A tyrosine in a loop, just past a pair of aspartates, marks one end of the site on our target, the galactoside O-acetyltransferase of candidate division KSB1 bacterium RBG_16_48_16. The sequence used may be only one domain of the protein.

Target: MTNVQIGEGTVINRNLVISDDYEPLVSIGERVAISPNVTLIAASAPNNSLVARFPGIGSSIIKKAAIRIEDDAWIGANVTILPGLTIGRCSVIGAGSVVTKNIPAGVIACGVPAKVIKKIAEFERENTS

Starting binder: DFEYLKKRALKSAKKIGKHGSSNLQIILNDKKGKQYTFFIEVIDGKPIILKVDDGDEIIELLP

Structure prediction before any mutation:
Amino acid sequence: MTNVQIGEGTVINRNLVISDDYEPLVSIGERVAISPNVTLIAASAPNNSLVARFPGIGSSIIKKAAIRIEDDAWIGANVTILPGLTIGRCSVIGAGSVVTKNIPAGVIACGVPAKVIKKIAEFERENTS
Amino acid sequence: DFEYLKKRALKSAKKIGKHGSSNLQIILNDKKGKQYTFFIEVIDGKPIILKVDDGDEIIELLP
Repeated sequence: MTNVQIGEGTVINRNLVISDDYEPLVSIGERVAISPNVTLIAASAPNNSLVARFPGIGSSIIKKAAIRIEDDAWIGANVTILPGLTIGRCSVIGAGSVVTKNIPAGVIACGVPAKVIKKIAEFERENTS
Repeated sequence: DFEYLKKRALKSAKKIGKHGSSNLQIILNDKKGKQYTFFIEVIDGKPIILKVDDGDEIIELLP
């Protein structure tokens, strides 16, 4: 019994692309906003290409690993998320970004590769205890 | 494996469609690593496979 996990309240816009594996590797939390043309790559392998068999390349670029988008995250249009990465809750990913590393909770990240550019002050106040 | 992946793609597409999406591409691997791309449109909550690409040729599964 296997499919993508999607939490309540999440809105996903047109043209979602999911590259997954035999067993599901993608989970999306509650109240996530996913803009158009987002690509989630949980499984990536250039099996038809000679480069996949190069020792210094194959183990580095062939990846099957879970993608987690946590609650209340906002994923901008045309964002690509690579295998094995978590988008922390309440974080914003700017349009056109390529996410190559985990994104902490409560930040804004943008670019190719995506870099954290700002901490969200409201998130810090709500999570100070 | 193909029938399992087809069912999984349709089930995932139905779920994604409930959250507002359409015009989906769901790319899945079988146990041997063969990749299938399912092109799916969601119309009135029903996922419809438009075509399947198995890496070698386009396979049309629905009339």

Every structure and outcome here is a prediction, with no measured affinity behind it.

The 63-residue minibinder lays its first helix across target Val4, Ile6, Ile12 and Leu16, while its first strand pairs with the target backbone from Leu16 to that tyrosine, Tyr22. A short binder loop joining helix and strand passes target Ile12 to Asn15. Each trial mutates the best design so far, and its mutations are kept only if the prediction improves.

## Trial 1: Positions 16 and 29

Binder Ile16, a helix residue against target Val4, Ile12 and Leu16, goes to Pro. Asn29, a strand residue hydrogen-bonded to target Asp21 and the Tyr22 backbone, goes to Trp. So altered, the binder is predicted to bind far less readily. It has no reliable placement, so new contacts cannot be read. Proline may disrupt the helix, but the two mutations cannot be separated.

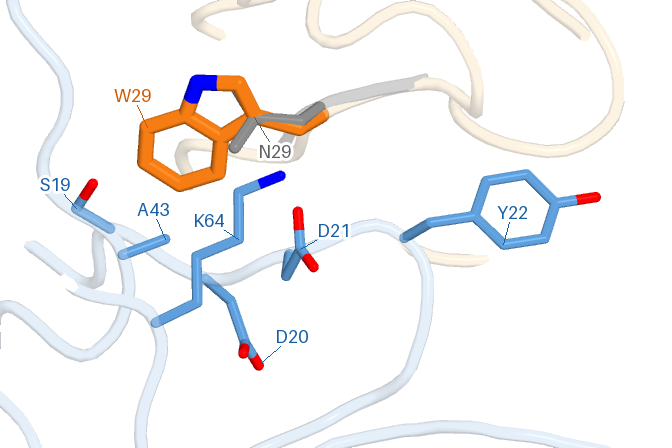
Asn29 to Trp, laid onto the earlier design's pose near target Asp21 and Tyr22, with the old side chain gray, the new one orange and target residues blue. Only one of the repeated predictions is pictured each time, with dashes for its possible hydrogen bonds; only those that persist from model to model count as bonds in the text.

## Trial 2: Positions 12 and 19

On the binder helix, Ser12 hydrogen-bonds to the target Val4 backbone, and His19 lies against target Ile6, Thr10 and Ile12, bonding to the Thr10 backbone. Adding Ser12 to Trp and His19 to Gln should make binding weaker. The tryptophan reaches target Val4, Ile6, Ile18, Val26 and Ile28, while the glutamine bonds to the Gly7 backbone instead of Thr10. Either mutation could be responsible, and the extra hydrophobic contact does not rescue the pair.

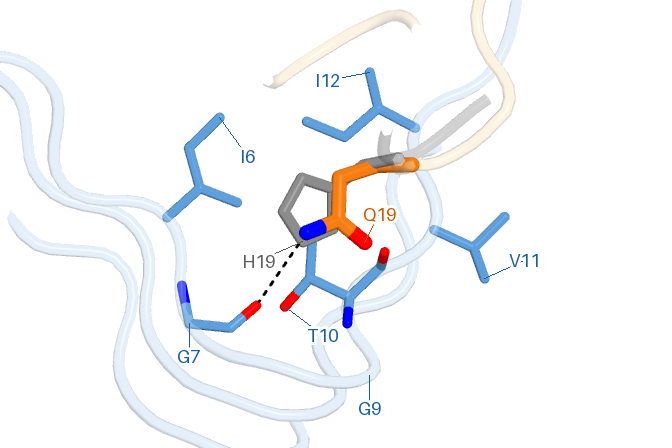
His19 to Gln, with target Ile6, Gly7, Thr10 and Ile12.

## Trial 3: Position 23

Asn23, which begins the binder strand and hydrogen-bonds to target Asn15, goes to Tyr. With tyrosine in place, the modelled binding is poorer than for the best design so far. The ring rests against target Arg14 and Asn15, and the link to Asn15 now runs between backbones. A small amide probably suits this polar spot better.

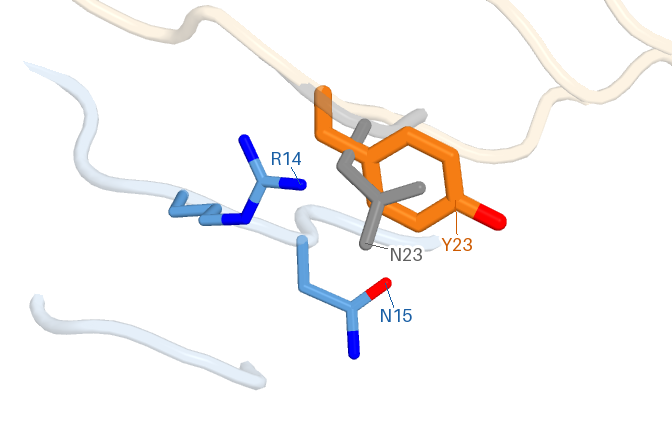
Asn23 to Tyr, beside target Arg14 and Asn15.

## Trial 4: Position 21

Next is Ser21 to Asp, in the binder loop. The serine sits against target Ile12, pairs with its backbone and hydrogen-bonds to the Asn13 backbone. The mutant is predicted to bind less readily. Aspartate loses these contacts and only grazes target Arg14, forming no salt bridge. The serine's close fit against the backbone seems worth more than an opposite charge nearby.

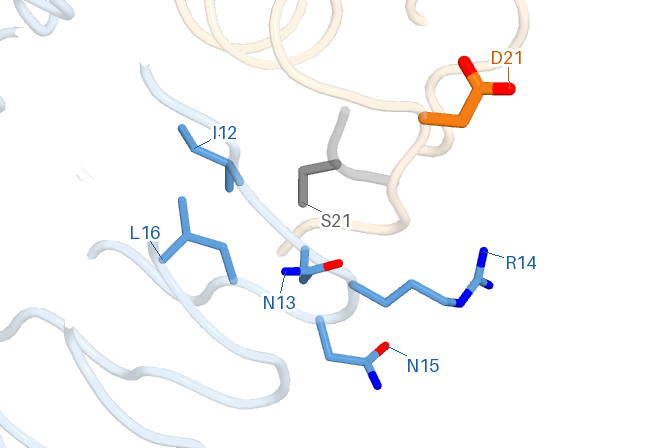
Ser21 to Asp, with target Ile12, Asn13 and Arg14.

## Trial 5: Position 24

Leu24, on the binder strand against target Leu16, goes to Trp. This should make binding much weaker. Tryptophan still meets Leu16, but the binder helix loses contacts with target Val4 and Ile6. The large ring plausibly crowds the space shared by helix, strand and target.

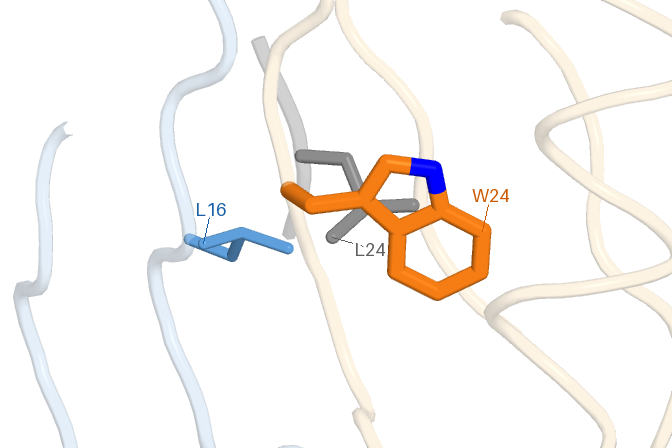
Leu24 to Trp, next to target Leu16.

## Trial 6: Position 8

Here the mutation is Arg8 to Tyr. From the binder helix, the arginine forms a salt bridge with target Asp20, hydrogen-bonds to the Asp21 and Tyr22 backbone, and touches Thr2 and Pro24. With tyrosine there, the target is engaged far less well in the prediction. The new side chain meets target Asn3 and Pro24 and hydrogen-bonds to Asp20, but the salt bridge and those backbone bonds are gone. A neutral hydroxyl is probably a poor substitute for a guanidinium at this acidic loop.

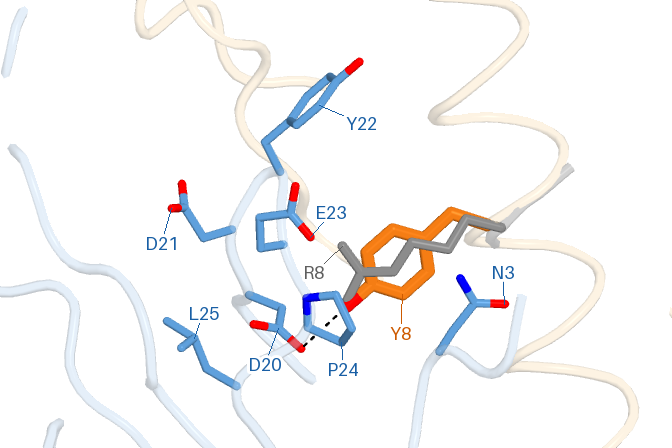
Arg8 to Tyr, among target Asn3, Asp20, Asp21, Tyr22 and Pro24.

## Trial 7: Position 8

The same binder arginine, with its bonds to target Asp20, Asp21 and Tyr22, goes to Phe. The binder is expected to bind far less readily. The ring touches target Thr2, Asn3, Asp20 and Pro24 without hydrogen bonding, and as with tyrosine, binder Asn29 loses its bond to target Asp21. Both results suggest that this position needs arginine's charge and hydrogen-bond donors.

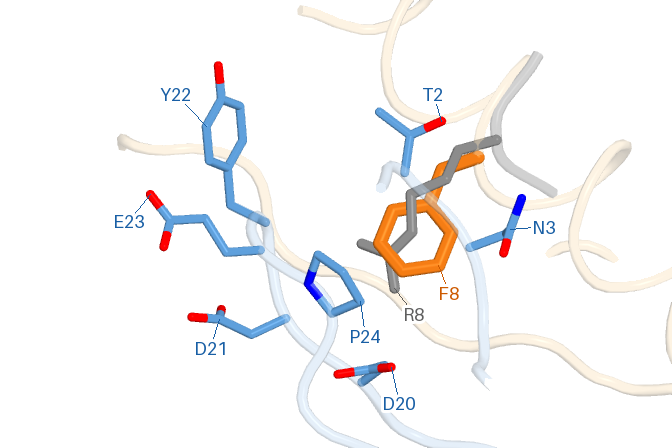
Arg8 to Phe, among target Thr2, Asn3, Asp20 and Pro24.

## Trial 8: Positions 12 and 29

Binder Ser12, bonded to the target Val4 backbone, goes to Phe, and Asn29, bonded to target Asp21, goes to Asp. Together they should weaken binding greatly. The phenylalanine contacts target Val4, Ile6, Leu16 and Ile18. The aspartate keeps its backbone pairing with target Tyr22 but puts a negative charge beside Asp21. Repulsion there and crowding under the helix are both plausible, and this trial cannot distinguish them.

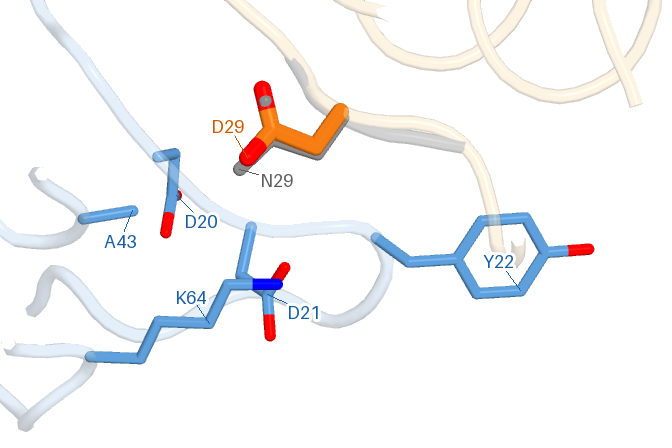
Asn29 to Asp, near target Asp20, Asp21 and Tyr22.

## Trial 9: Position 21

Binder Ser21, which meets target Ile12 and the Asn13 backbone, now goes to Asn. With this mutation, predicted binding falls below that of the best design so far. Asparagine keeps the Ile12 contacts but, like aspartate, loses the bond to Asn13. Being polar is apparently not enough, and the short reach of the hydroxyl may be what counts.

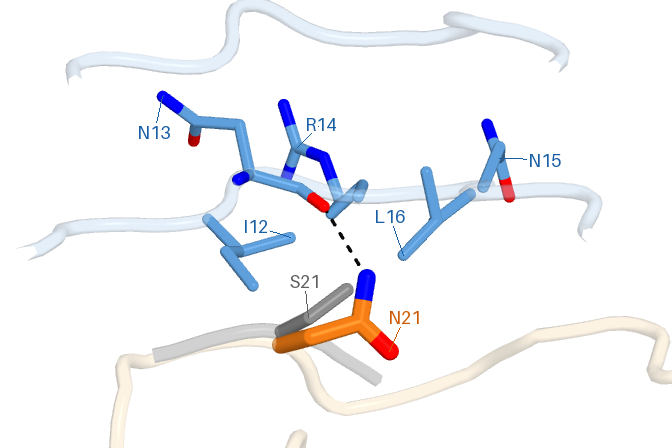
Ser21 to Asn, with target Ile12 and Asn13.

## Trial 10: Position 16

Ile16 to Phe changes the binder helix residue lying on target Val4, Ile12 and Leu16. The binder now binds less readily in the model. The ring adds target Ile6 and Ile18, but binder Ser12 loses its bond to target Val4, and binder Lys15 leaves Ile6. The greasy chemistry suits the patch, so the likelier problem is bulk shifting the helix.

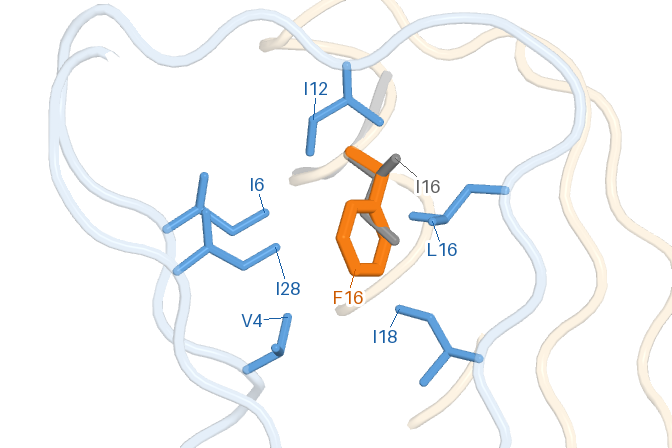
Ile16 to Phe, against target Val4, Ile6, Ile12, Leu16 and Ile18.

## Trial 11: Position 19

Binder His19, lying against target Ile6 and Ile12 and bonded to the Thr10 backbone, goes to Phe. The swap should loosen binding. Phenylalanine keeps the same neighbours and the backbone pairing with Ile12, and adds target Gly7, but cannot make the Thr10 bond. Glutamine also lacked that bond, which suggests that histidine's ring nitrogen matters.

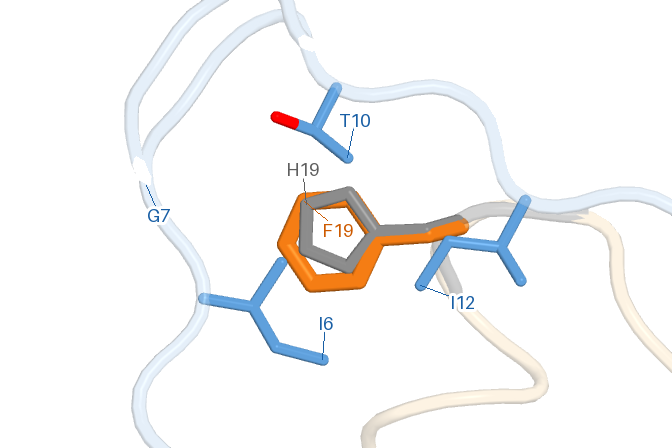
His19 to Phe, with target Ile6, Gly7, Thr10 and Ile12.

## Trial 12: Positions 12 and 29

Binder Ser12 and Asn29, hydrogen-bonded respectively to the target Val4 backbone and Asp21, both go to Trp. With both in place, the computed engagement is far poorer. Trp12 meets target Val4, Ile6, Ile18 and Val26 and bonds to Asp20, while Trp29 leaves Asp21 for Ser19, Ala43 and Ser44. Each mutation has appeared in an unfavorable pair before, but neither has been tested alone.

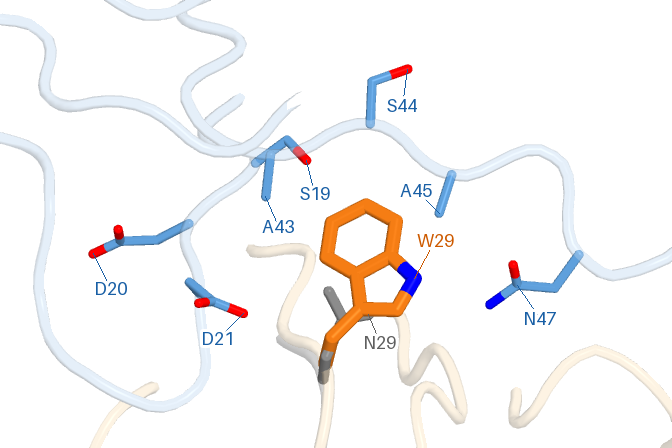
Asn29 to Trp, near target Ser19, Asp21, Ala43 and Ser44.

## Trial 13: Position 22

Ser22, a binder loop residue paired through its backbone with target Asn15, goes to Trp. The variant is predicted to bind much less readily. Tryptophan leans on target Arg14, and the backbone link to Asn15 passes to binder Asn23. These modest contact changes do not explain so large a drop, though the loop may tolerate bulk poorly.

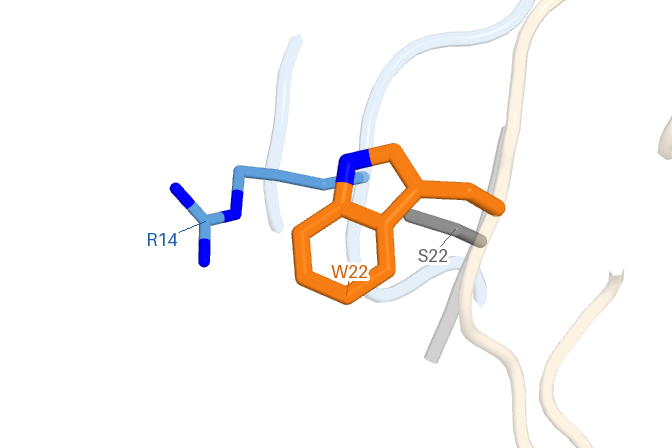
Ser22 to Trp, beside target Arg14.

## Trial 14: Positions 11 and 21

Binder Lys11, a helix residue just brushing target Asn3, goes to Gln, and Ser21, against target Ile12 and Asn13, goes to Trp. Adding these should make binding much weaker. The glutamine bonds to target Thr2 and touches Asn3, while the tryptophan abandons Ile12 and Asn13 for Arg14. Earlier results at position 21 make the tryptophan the likelier cause, although it is not isolated here.

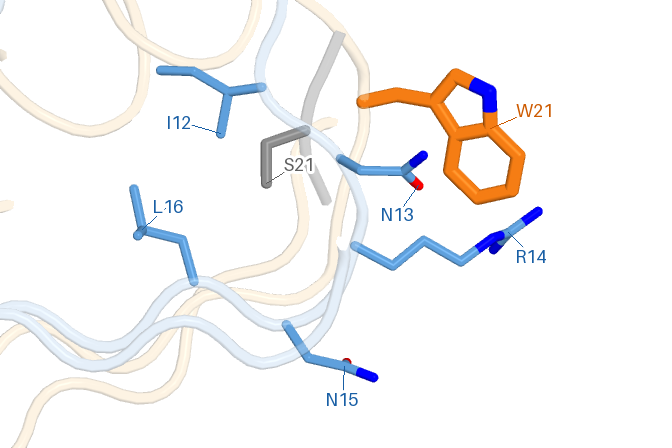
Ser21 to Trp, with target Ile12, Asn13 and Arg14.

## Trial 15: Positions 19 and 27

Binder His19, against target Ile6, Thr10 and Ile12, goes to Ser. Ile27, which touches target Ser19 and pairs with the Ile18 and Asp20 backbone, goes to Asp. With this pair, the target is predicted to be held less well than by the best design so far. Serine keeps the Thr10 bond and touches Val11 but loses Ile6. Aspartate preserves the strand pairing and bonds to target Ser19. The cost could lie in lost helix packing or in placing an acid near the target's aspartates.

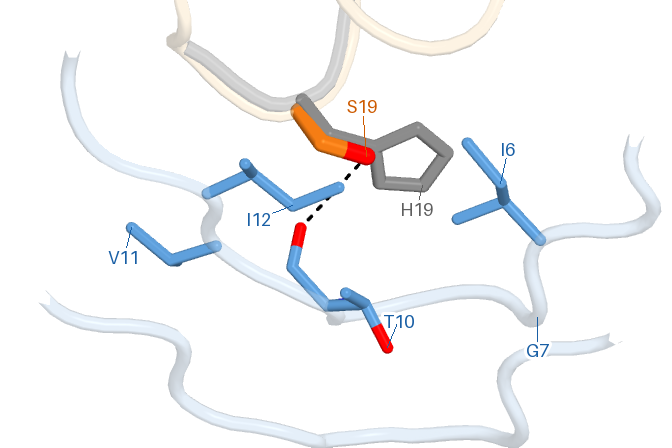
His19 to Ser, with target Ile6, Thr10, Val11 and Ile12.

## Trial 16: Position 12

Binder Ser12, with its bond to the target Val4 backbone, goes to Ala. The binder is now predicted to bind more readily, and this becomes the best design so far. Alanine only skims target Asn3 and Val4, so the contacts do not explain the gain. Its strong helix propensity may help, and it avoids the bulk of the aromatics tried here.

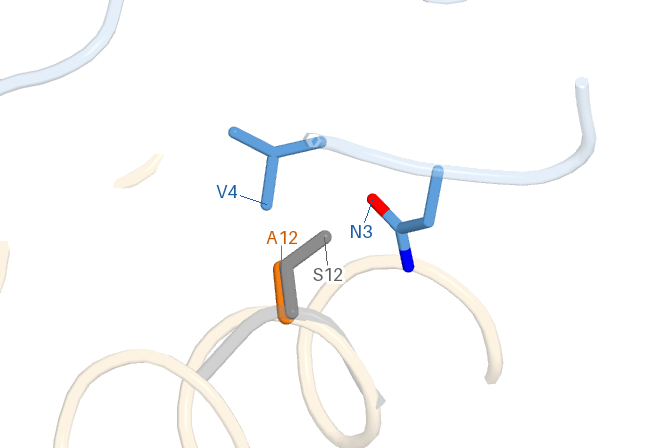
Ser12 to Ala, near target Asn3 and Val4.

## Trial 17: Positions 26 and 27

On the Ala12 design, strand residue Ile26, which scarcely reaches target Ile18, goes to Phe. Ile27, against target Ser19 and paired with Ile18 and Asp20, goes to Met. These mutations should tighten binding, and both are carried forward. Phenylalanine contacts target Val4, Ile18 and Asp20, methionine keeps the old contacts, and binder Leu24 now reaches Ile18 too. The ring may fill an underpacked space, but the credit belongs to the pair.

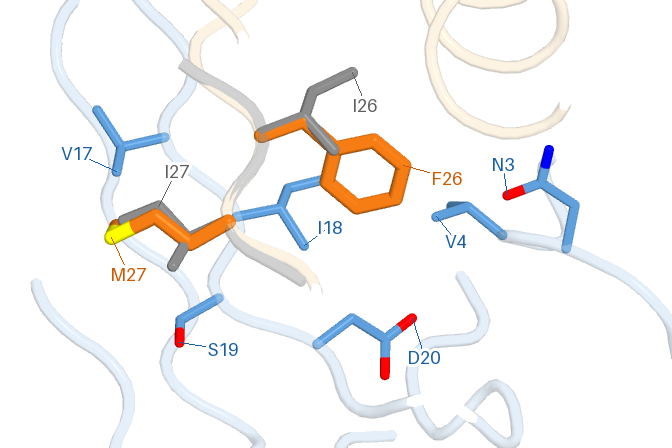
Ile26 to Phe and Ile27 to Met, with target Val4, Ile18, Ser19 and Asp20.

## Trial 18: Position 23

Asn23 to Tyr is tried on the updated binder, where the asparagine bonds to both the side chain and backbone of target Asn15. With tyrosine in place, modelled engagement is poorer than for the best design so far. The ring again rests on target Arg14 and Asn15. Binder Glu41 gains a salt bridge to Arg14, but binder Ile16 and Leu24 both lose target Leu16. As before, the small amide seems the better fit.

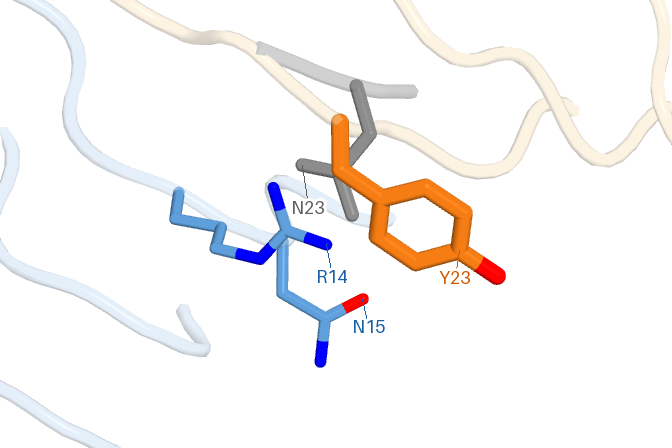
Asn23 to Tyr, next to target Arg14 and Asn15.

## The resulting design

The best design overall carries Ser12 to Ala, Ile26 to Phe and Ile27 to Met. It is predicted to bind better than the starting design, with a confidently modelled interface.

Final binder: DFEYLKKRALKAAKKIGKHGSSNLQFMLNDKKGKQYTFFIEVIDGKPIILKVDDGDEIIELLP

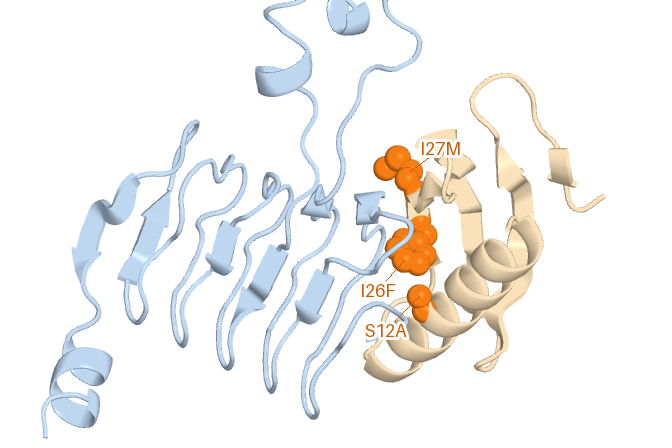
The final complex, with the target pale blue, the binder pale orange and the side chains that differ from the start as orange spheres.

## What this target wants

The predictions favor a binder strand paired with the target backbone at Leu16, Ile18, Asp20 and Tyr22, beside a helix covering the hydrophobic patch. At the acidic end, they favor binder Arg8, which bridges to target Asp20 and bonds to the adjoining backbone. Binder Asn29 is a sensible neutral partner for target Asp21, though it was never changed alone.

Over the patch, they favor medium aliphatic side chains at binder positions 16 and 24, alanine at 12, and Phe26 together with Met27. At the other end, they favor binder His19, which both packs and hydrogen-bonds, and the small polar Ser21, Ser22 and Asn23.

The clearest things to avoid are aromatics at binder positions 8, 16, 22, 23 and 24, phenylalanine at 19, and anything larger than serine at 21. Bulk at 12, proline in the helix and acids at 27 or 29 are also suspect, though seen only in paired mutations. More contact does not by itself improve predicted binding, and added bulk pays here only in the pair that places a ring where the old side chain fell short of the target.